Biochemist: What surface does the binder cover on this target, a secretion system C-terminal sorting domain-containing protein from Candidatus Marinimicrobia?

Target: MAENYALDPAYPNPFNVPFTLPFSLNESMHVTVDLFTLNGRKLMTVVDYDFGTGNHELMVNTDNLASDLYVVRTVINGHPNLQKVVLLK

Starting binder: SSKIEKIIKNSNLSKDEKKDLIDFFKRIAKKEKEAKELAKKAKDEDDEDTLSKAEFKELLKNKKYEFNFNFGKASKKIQKTFKEAFKELEKEQ

Modelled complex:
């Protein structure tokens, strides 16, 4: 993991409200966050944006999603990271 | 799995709550099985619209979920039962 950023686990997980993906950057970086089904199909892009230095908390709206297991793919400075998240409505 | 269902059925949840949790865990188990099959077919190349074979391998290898539970209105009984069942799911993976 590069020392220029940190990606923390999404919370709450399981979630029944919007969940939060915290991360911090030591310099400006391009961040892409996508949500996938477990079978690998993209459902939506949460962000595709240049973030500045500092601590960030990205809230992911899940109002139109069914209770299920999802995958969050976060790409920071070209480095993909995967997390499983559970939505329980 | 039969162990997950037993945990839920032995809880003091309502009949409807038990049914909902059992159905949820059955859906998760089905999705995990489907992911194993799709990992065999996945491409080696990165793609914005699909997960790569390497990414599928990582998902299948990662058997633990970190939990920070915020169930909102969910009762302590539901939260406890969910955590117990999910711990068993992690063992089965």
């Amino acid at each position: 993991m590069a020392e220029n950023y940190a990606l923390d686990p999404a919370y709450p997980n399981p979630f029944n409200v919007p969940f939060t993906l915290p991360f911090s950057l030591n310099e400006s970086m391009h961040v892409t966050v996508d949500l996938f089904t477990l079978n690998g199909r993209k459902l939506m892009t949460v962000v595709d944006y240049d973030f500045g230095t500092g601590n960030h908390e990205l809230m992911v709206n899940t109002d139109n999603l069914a209770s299920d297991l999802y995958v969050v793919r976060t790409v920071i400075n070209g480095h993909p990271n995967l997390q499983k998240v559970v939505l329980l409505k | 799995s039969s162990k997950i269902e037993k945990i839920i059925k032995n809880s003091n949840l309502s009949k409807d709550e038990k049914k909902d949790l059992i159905d949820f865990f059955k859906r998760i188990a089905k999705k995990e099985k489907e992911a194993k099959e799709l990992a065999k077919k996945a491409k080696d190349e990165d793609d914005e619209d699909t997960l790569s074979k390497a990414e599928f391998k990582e998902l299948l290898k990662n058997k633990k979920y970190e939990f920070n539970f915020n169930f909102g209105k969910a009762s302590k009984k539901i939260q406890k039962t969910f955590k117990e069942a999910f711990k068993e799911l992690e063992k089965e993976q």

Structural biologist: The minibinder covers strands bearing the target's Leu69, Val71, Arg73 and Lys84, plus loops around Pro14 and Gly40. All structures and outcomes here are predictions, not measurements.

Biochemist: What does K31S+F82M+F86I do?

Structural biologist: The modelled interaction holds level. In helix 2, Ser31 gives up lysine's salt bridge to target Asp68. In helix 4, Met82 loses target Pro14 and Ile86 only grazes Val86. New backbone hydrogen bonds from binder Glu66 may compensate. The start remains the baseline.

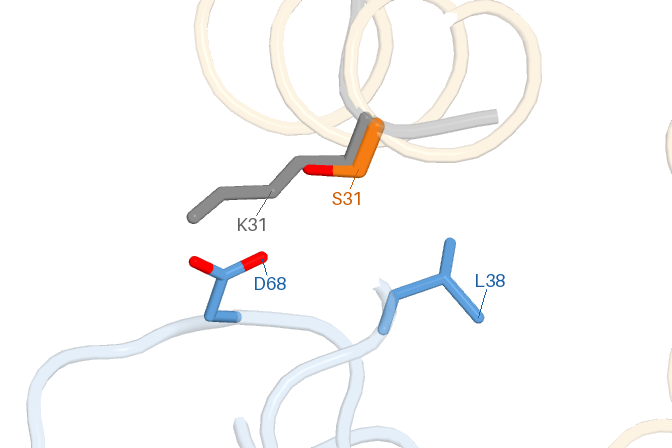
K31S beside target Leu38 and Asp68, with the old side chain gray, the new one orange and target residues blue. The close-ups each come from a single predicted structure, whose polar contacts are dashed; the description keeps to bonds found in a majority of the models.

Biochemist: And L51F?

Structural biologist: The modelled interaction gets stronger. This loop residue still packs against target Phe36 and Gly40, and the larger ring also reaches Val71, probably filling that hydrophobic patch better. Leucine's backbone hydrogen bond to Gly40 goes, but binder Thr50 forms one to that glycine. This becomes the baseline.

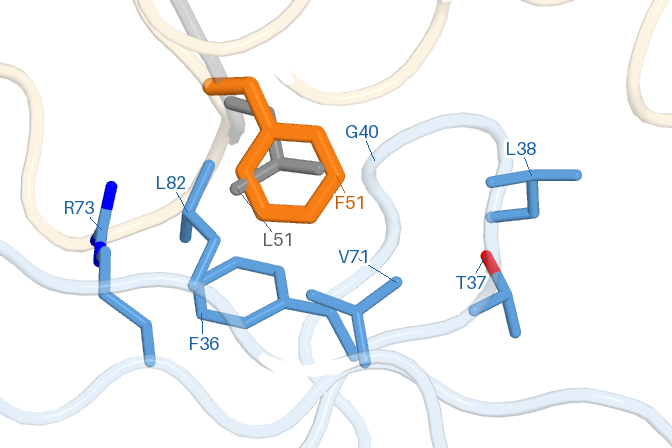
L51F with target Phe36, Gly40 and Val71.

Biochemist: What about N62D?

Structural biologist: It leaves the modelled interaction much the same. Neither side chain at this loop position touches the target steadily, so the baseline stays.

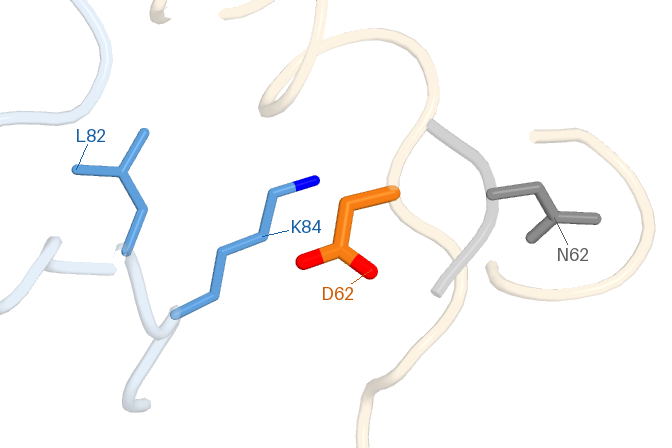
N62D with target Leu82 and Lys84, the old binder overlaid on the new pose.

Biochemist: How does E66R+F67A+F82Y fare?

Structural biologist: The modelled interaction gets far weaker, with no reliable placement of the binder. In the baseline, loop residues Glu66 and Phe67 rest on target Pro9 and Pro14, and Phe82 on Pro14, Val86 and Leu88. Charge reversal, a lost ring or a hydroxyl in hydrophobic surroundings could each contribute.

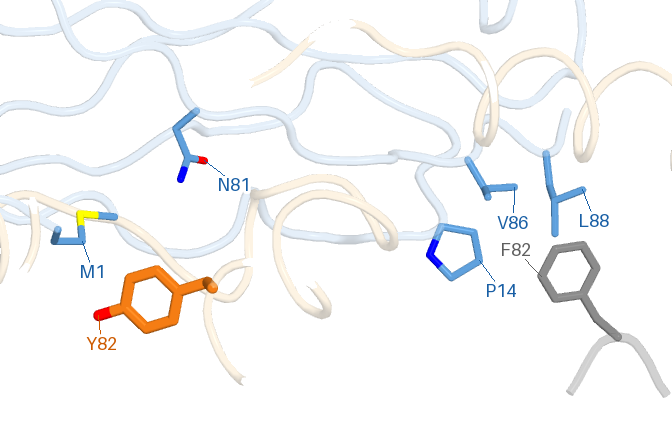
F82Y with target Pro14, Val86 and Leu88, overlaid on the earlier design's pose.

Biochemist: And D20T+F24V+D46I?

Structural biologist: Together they strengthen the modelled interaction, making a new baseline. In helix 2, Thr20 brushes the target where aspartate had no steady contact. Val24 keeps target Ser67 and Asp68 but releases Val86 and Leu88, and binder Leu21 now meets Leu88. Loop residue Ile46 adds hydrophobic contact with target Pro80. No single edit can take the credit.

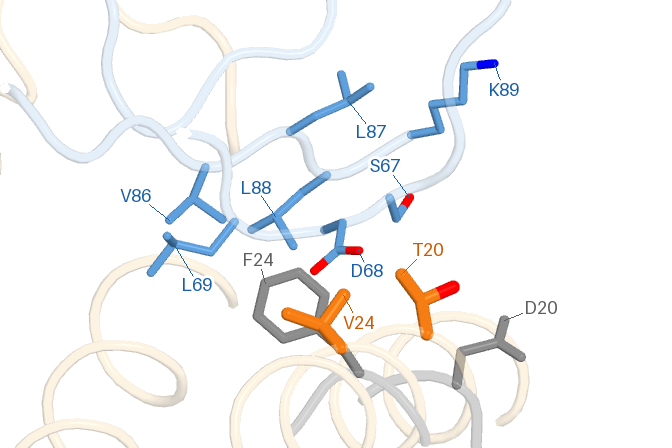
F24V+D20T with target Ser67, Asp68, Leu88 and Lys89.

Biochemist: What happens with T50E+E66N+N70T?

Structural biologist: The modelled interaction weakens, so the baseline stands. Glu50 keeps a backbone hydrogen bond to target Arg73 but loses threonine's bond to the Gly40 backbone, a plausible cost. Loop residues Asn66 and Thr70 make only glancing contacts.

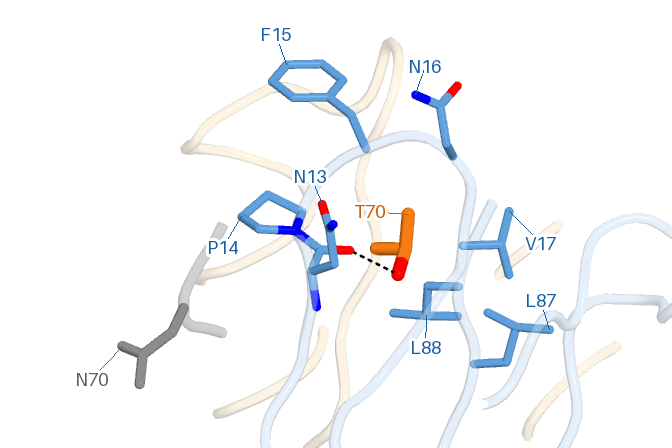
N70T with target Asn13, Pro14 and Leu88, the old binder overlaid on the new pose.

Biochemist: And E48D+T50E+N70T?

Structural biologist: This design also has a weaker modelled interaction than the baseline. Asp48 retains the backbone hydrogen bond to target Lys42, and Thr70 skims Pro12 as asparagine does. Glu50 again lacks the bond to Gly40, suggesting that threonine's short reach and hydroxyl suit this loop.

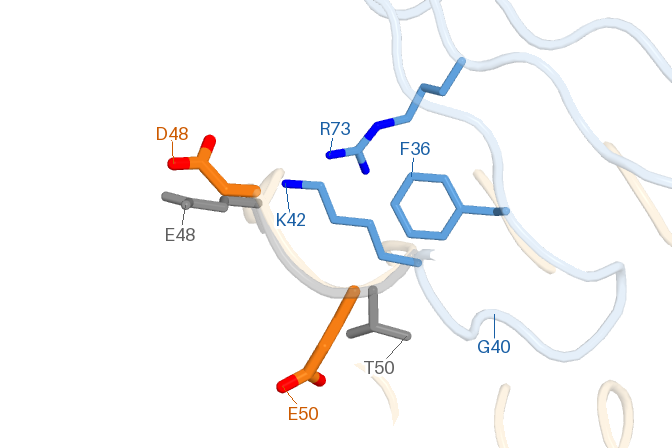
E48D+T50E with target Gly40, Lys42 and Arg73.

Biochemist: What does L21I+K63L+I78V give?

Structural biologist: A much weaker modelled interaction. Ile21 loses leucine's packing on target Leu88, and Val78 in helix 4 loses isoleucine's faint touch there. Loop position 63 has no steady contact either way. These losses seem small for such a drop, so the binder's own packing may also suffer.

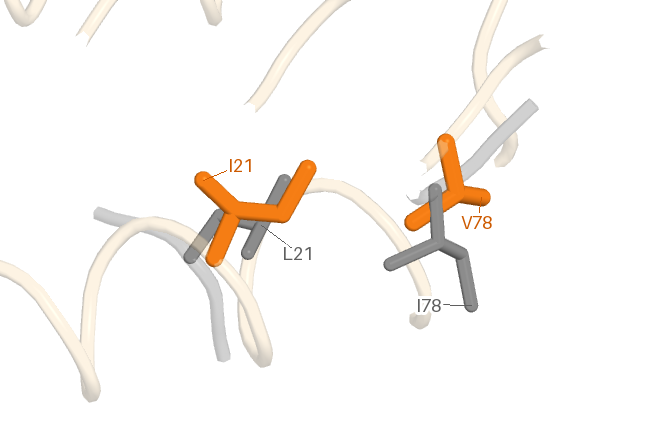
L21I+I78V, the old binder overlaid on the new pose, with no target residue close enough to draw.

Biochemist: And K31F+N62D+I78V?

Structural biologist: The modelled interaction weakens sharply. Lys31 lies along target Thr37, Leu38 and Asn39 and pairs with Asp68, whereas phenylalanine keeps only Leu38. Binder Val24 and Arg27 also lose target Ser67. Asp62 barely reaches target Lys84, and Val78 again misses Leu88.

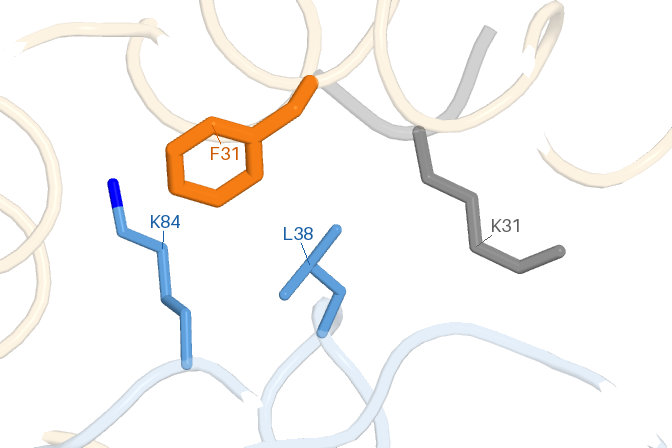
K31F with target Leu38 and Lys84, the old binder overlaid on the new pose.

Biochemist: What about N70T alone?

Structural biologist: The modelled interaction is essentially unchanged, as is the baseline. Both residues just skim target Pro12. That strengthens suspicion of T50E in the designs that combine the two, though it is never isolated.

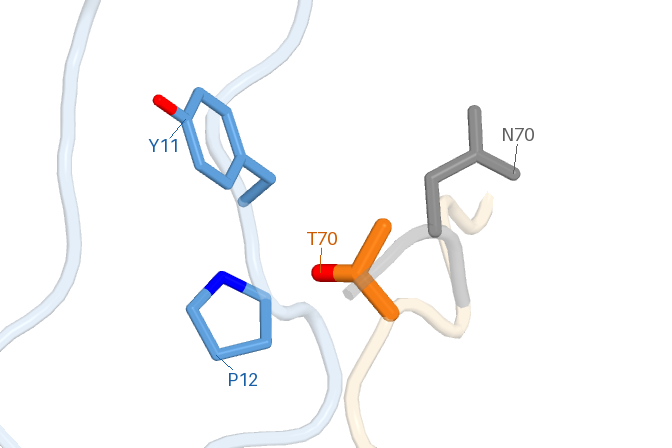
N70T with target Tyr11 and Pro12.

Biochemist: And E32D?

Structural biologist: It makes the modelled interaction weaker. Glu32 in helix 2 packs against target Leu38, which aspartate hardly reaches. The charge is the same, so length is the likely issue.

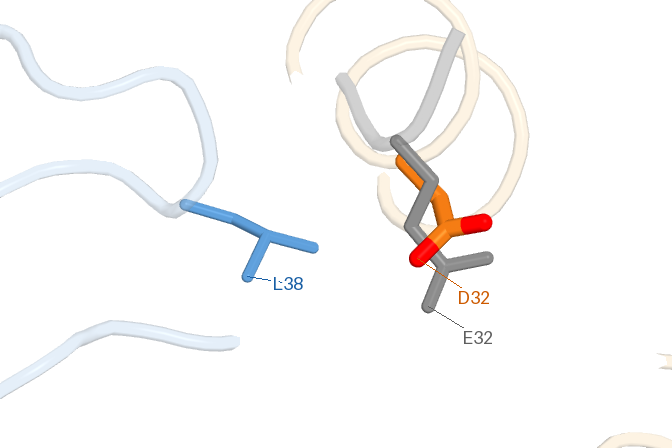
E32D with target Leu38.

Biochemist: How about D16K?

Structural biologist: No real change in the modelled interaction. This helix 2 position has no steady target contact with either charge. The baseline keeps aspartate.

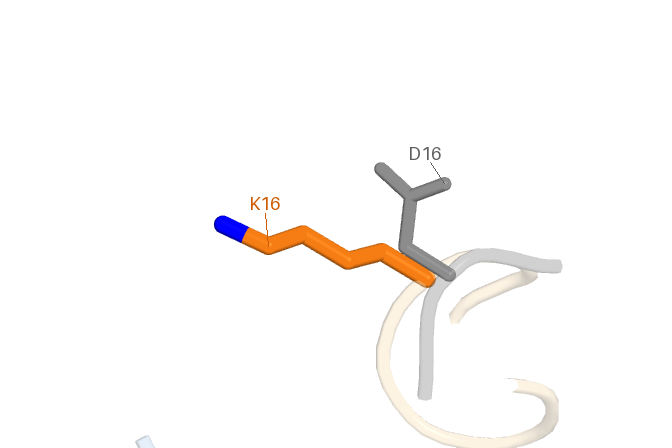
D16K, with no target residue close enough to draw.

Biochemist: And F69L?

Structural biologist: The modelled interaction stays about level. In this loop, leucine keeps target Asn13 but loses Pro14, while binder Asn62 gains a backbone hydrogen bond to Lys84. The ring seems dispensable, though the baseline retains it.

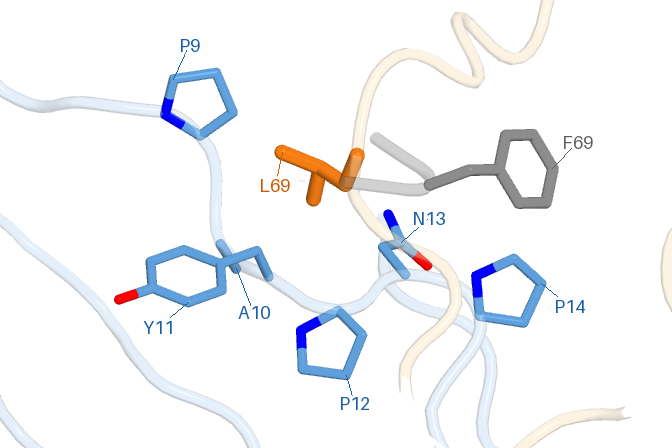
F69L with target Asn13 and Pro14.

Biochemist: What comes of T20D+F56K+E58W?

Structural biologist: The modelled interaction becomes far weaker, and the binder's position is uncertain. In the baseline, Phe56 of helix 3 covers target Asn39 and Gly40, while Thr20 and Glu58 make only faint contacts. Trading that ring for a flexible, charged chain is a plausible cause, but the edits are inseparable.

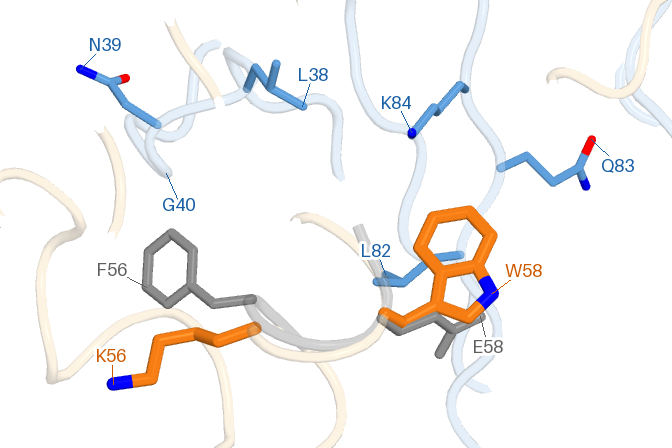
E58W+F56K with target Asn39, Gly40 and Leu82.

Biochemist: And F56L+L59R+E66M?

Structural biologist: They weaken the modelled interaction greatly. Leu56 loses the ring's contact with target Asn39 and Gly40. Nearby, Arg59 keeps leucine's packing on target Leu38, Val71, Leu82 and Lys84 and hydrogen-bonds to the Leu38 backbone, but brings positive charge close to Lys84. Position 66 has no steady contact before or after.

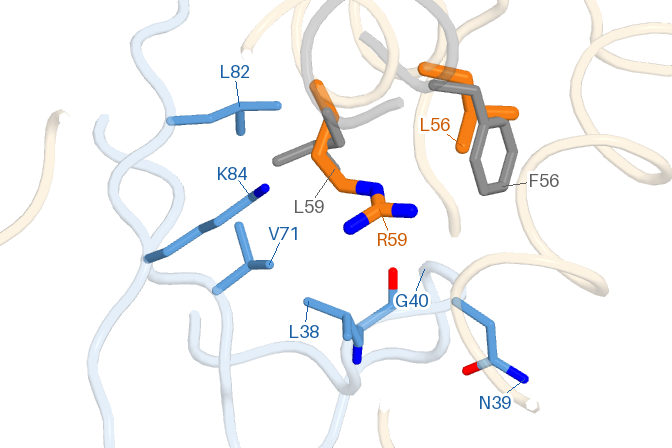
L59R+F56L with target Asn39, Gly40, Val71 and Lys84.

Biochemist: What does K31F do alone?

Structural biologist: The modelled interaction is weaker, though less so than with N62D+I78V added. Phe31 again keeps only target Leu38, and binder Arg27 pairs with Asp68 while losing its hydrogen bond to Ser67. Since the Ser31 design holds level on an earlier baseline without the salt bridge, the ring's bulk may matter more than the missing charge.

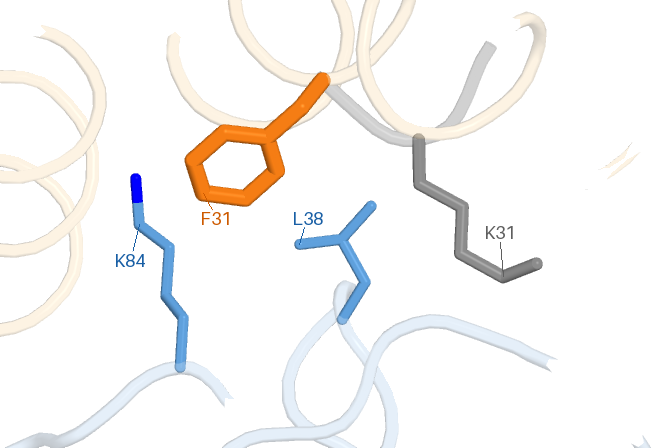
K31F with target Leu38 and Lys84, the old binder overlaid on the new pose.

Biochemist: And E34D+E55K+F56L?

Structural biologist: The modelled interaction is far weaker, with no dependable binding pose. In the baseline, Glu34 of helix 2 hydrogen-bonds to target Asn39, and Glu55 of helix 3 pairs with Arg73. Aspartate may fall short, lysine would face a like charge, and the Phe56 ring is gone again.

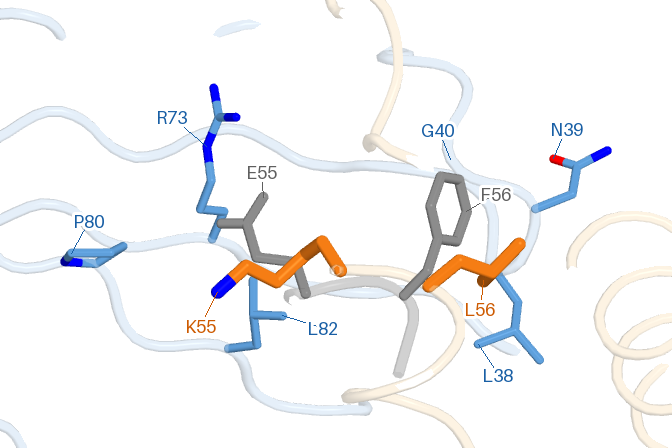
F56L+E55K with target Asn39, Gly40 and Arg73.

Biochemist: Which design is best overall?

Structural biologist: The one carrying L51F and D20T+F24V+D46I. Its modelled interaction is far stronger than the start's, and its interface is confidently predicted.

Final binder: SSKIEKIIKNSNLSKDEKKTLIDVFKRIAKKEKEAKELAKKAKDEIDEDTFSKAEFKELLKNKKYEFNFNFGKASKKIQKTFKEAFKELEKEQ

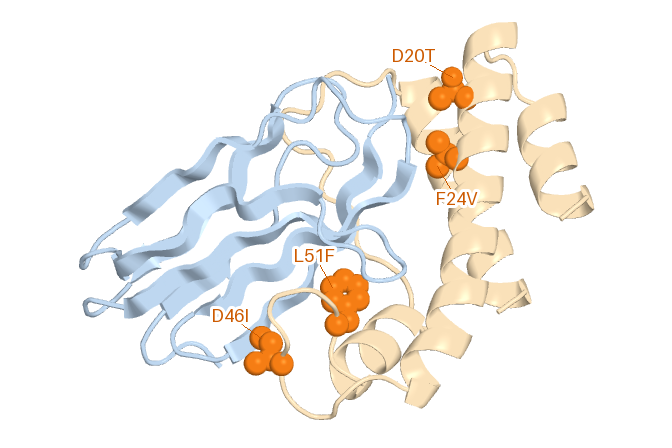
The final complex, target pale blue and binder pale orange, with side chains that differ from the start as orange spheres.

Biochemist: So what does this target want?

Structural biologist: The predictions favor an aromatic ring at binder position 51, against target Phe36, Gly40 and Val71, and glutamate's length at 32, against Leu38. At 31 they prefer lysine, beside target Asp68, to a bulky ring. Thr20, Val24 and Ile46 help as a set.

Evidence from combined edits also favors binder Phe56 over target Asn39 and Gly40, Thr50 bonding to Gly40, uncharged Leu59 beside Lys84, acidic Glu55 facing Arg73, and Leu21 and Ile78 near Leu88. Binder positions 16, 62, 69 and 70 tolerate the substitutions tried. The predictions argue for avoiding shorter side chains at 32 and 56, and positive charge next to the target's Arg73 or Lys84.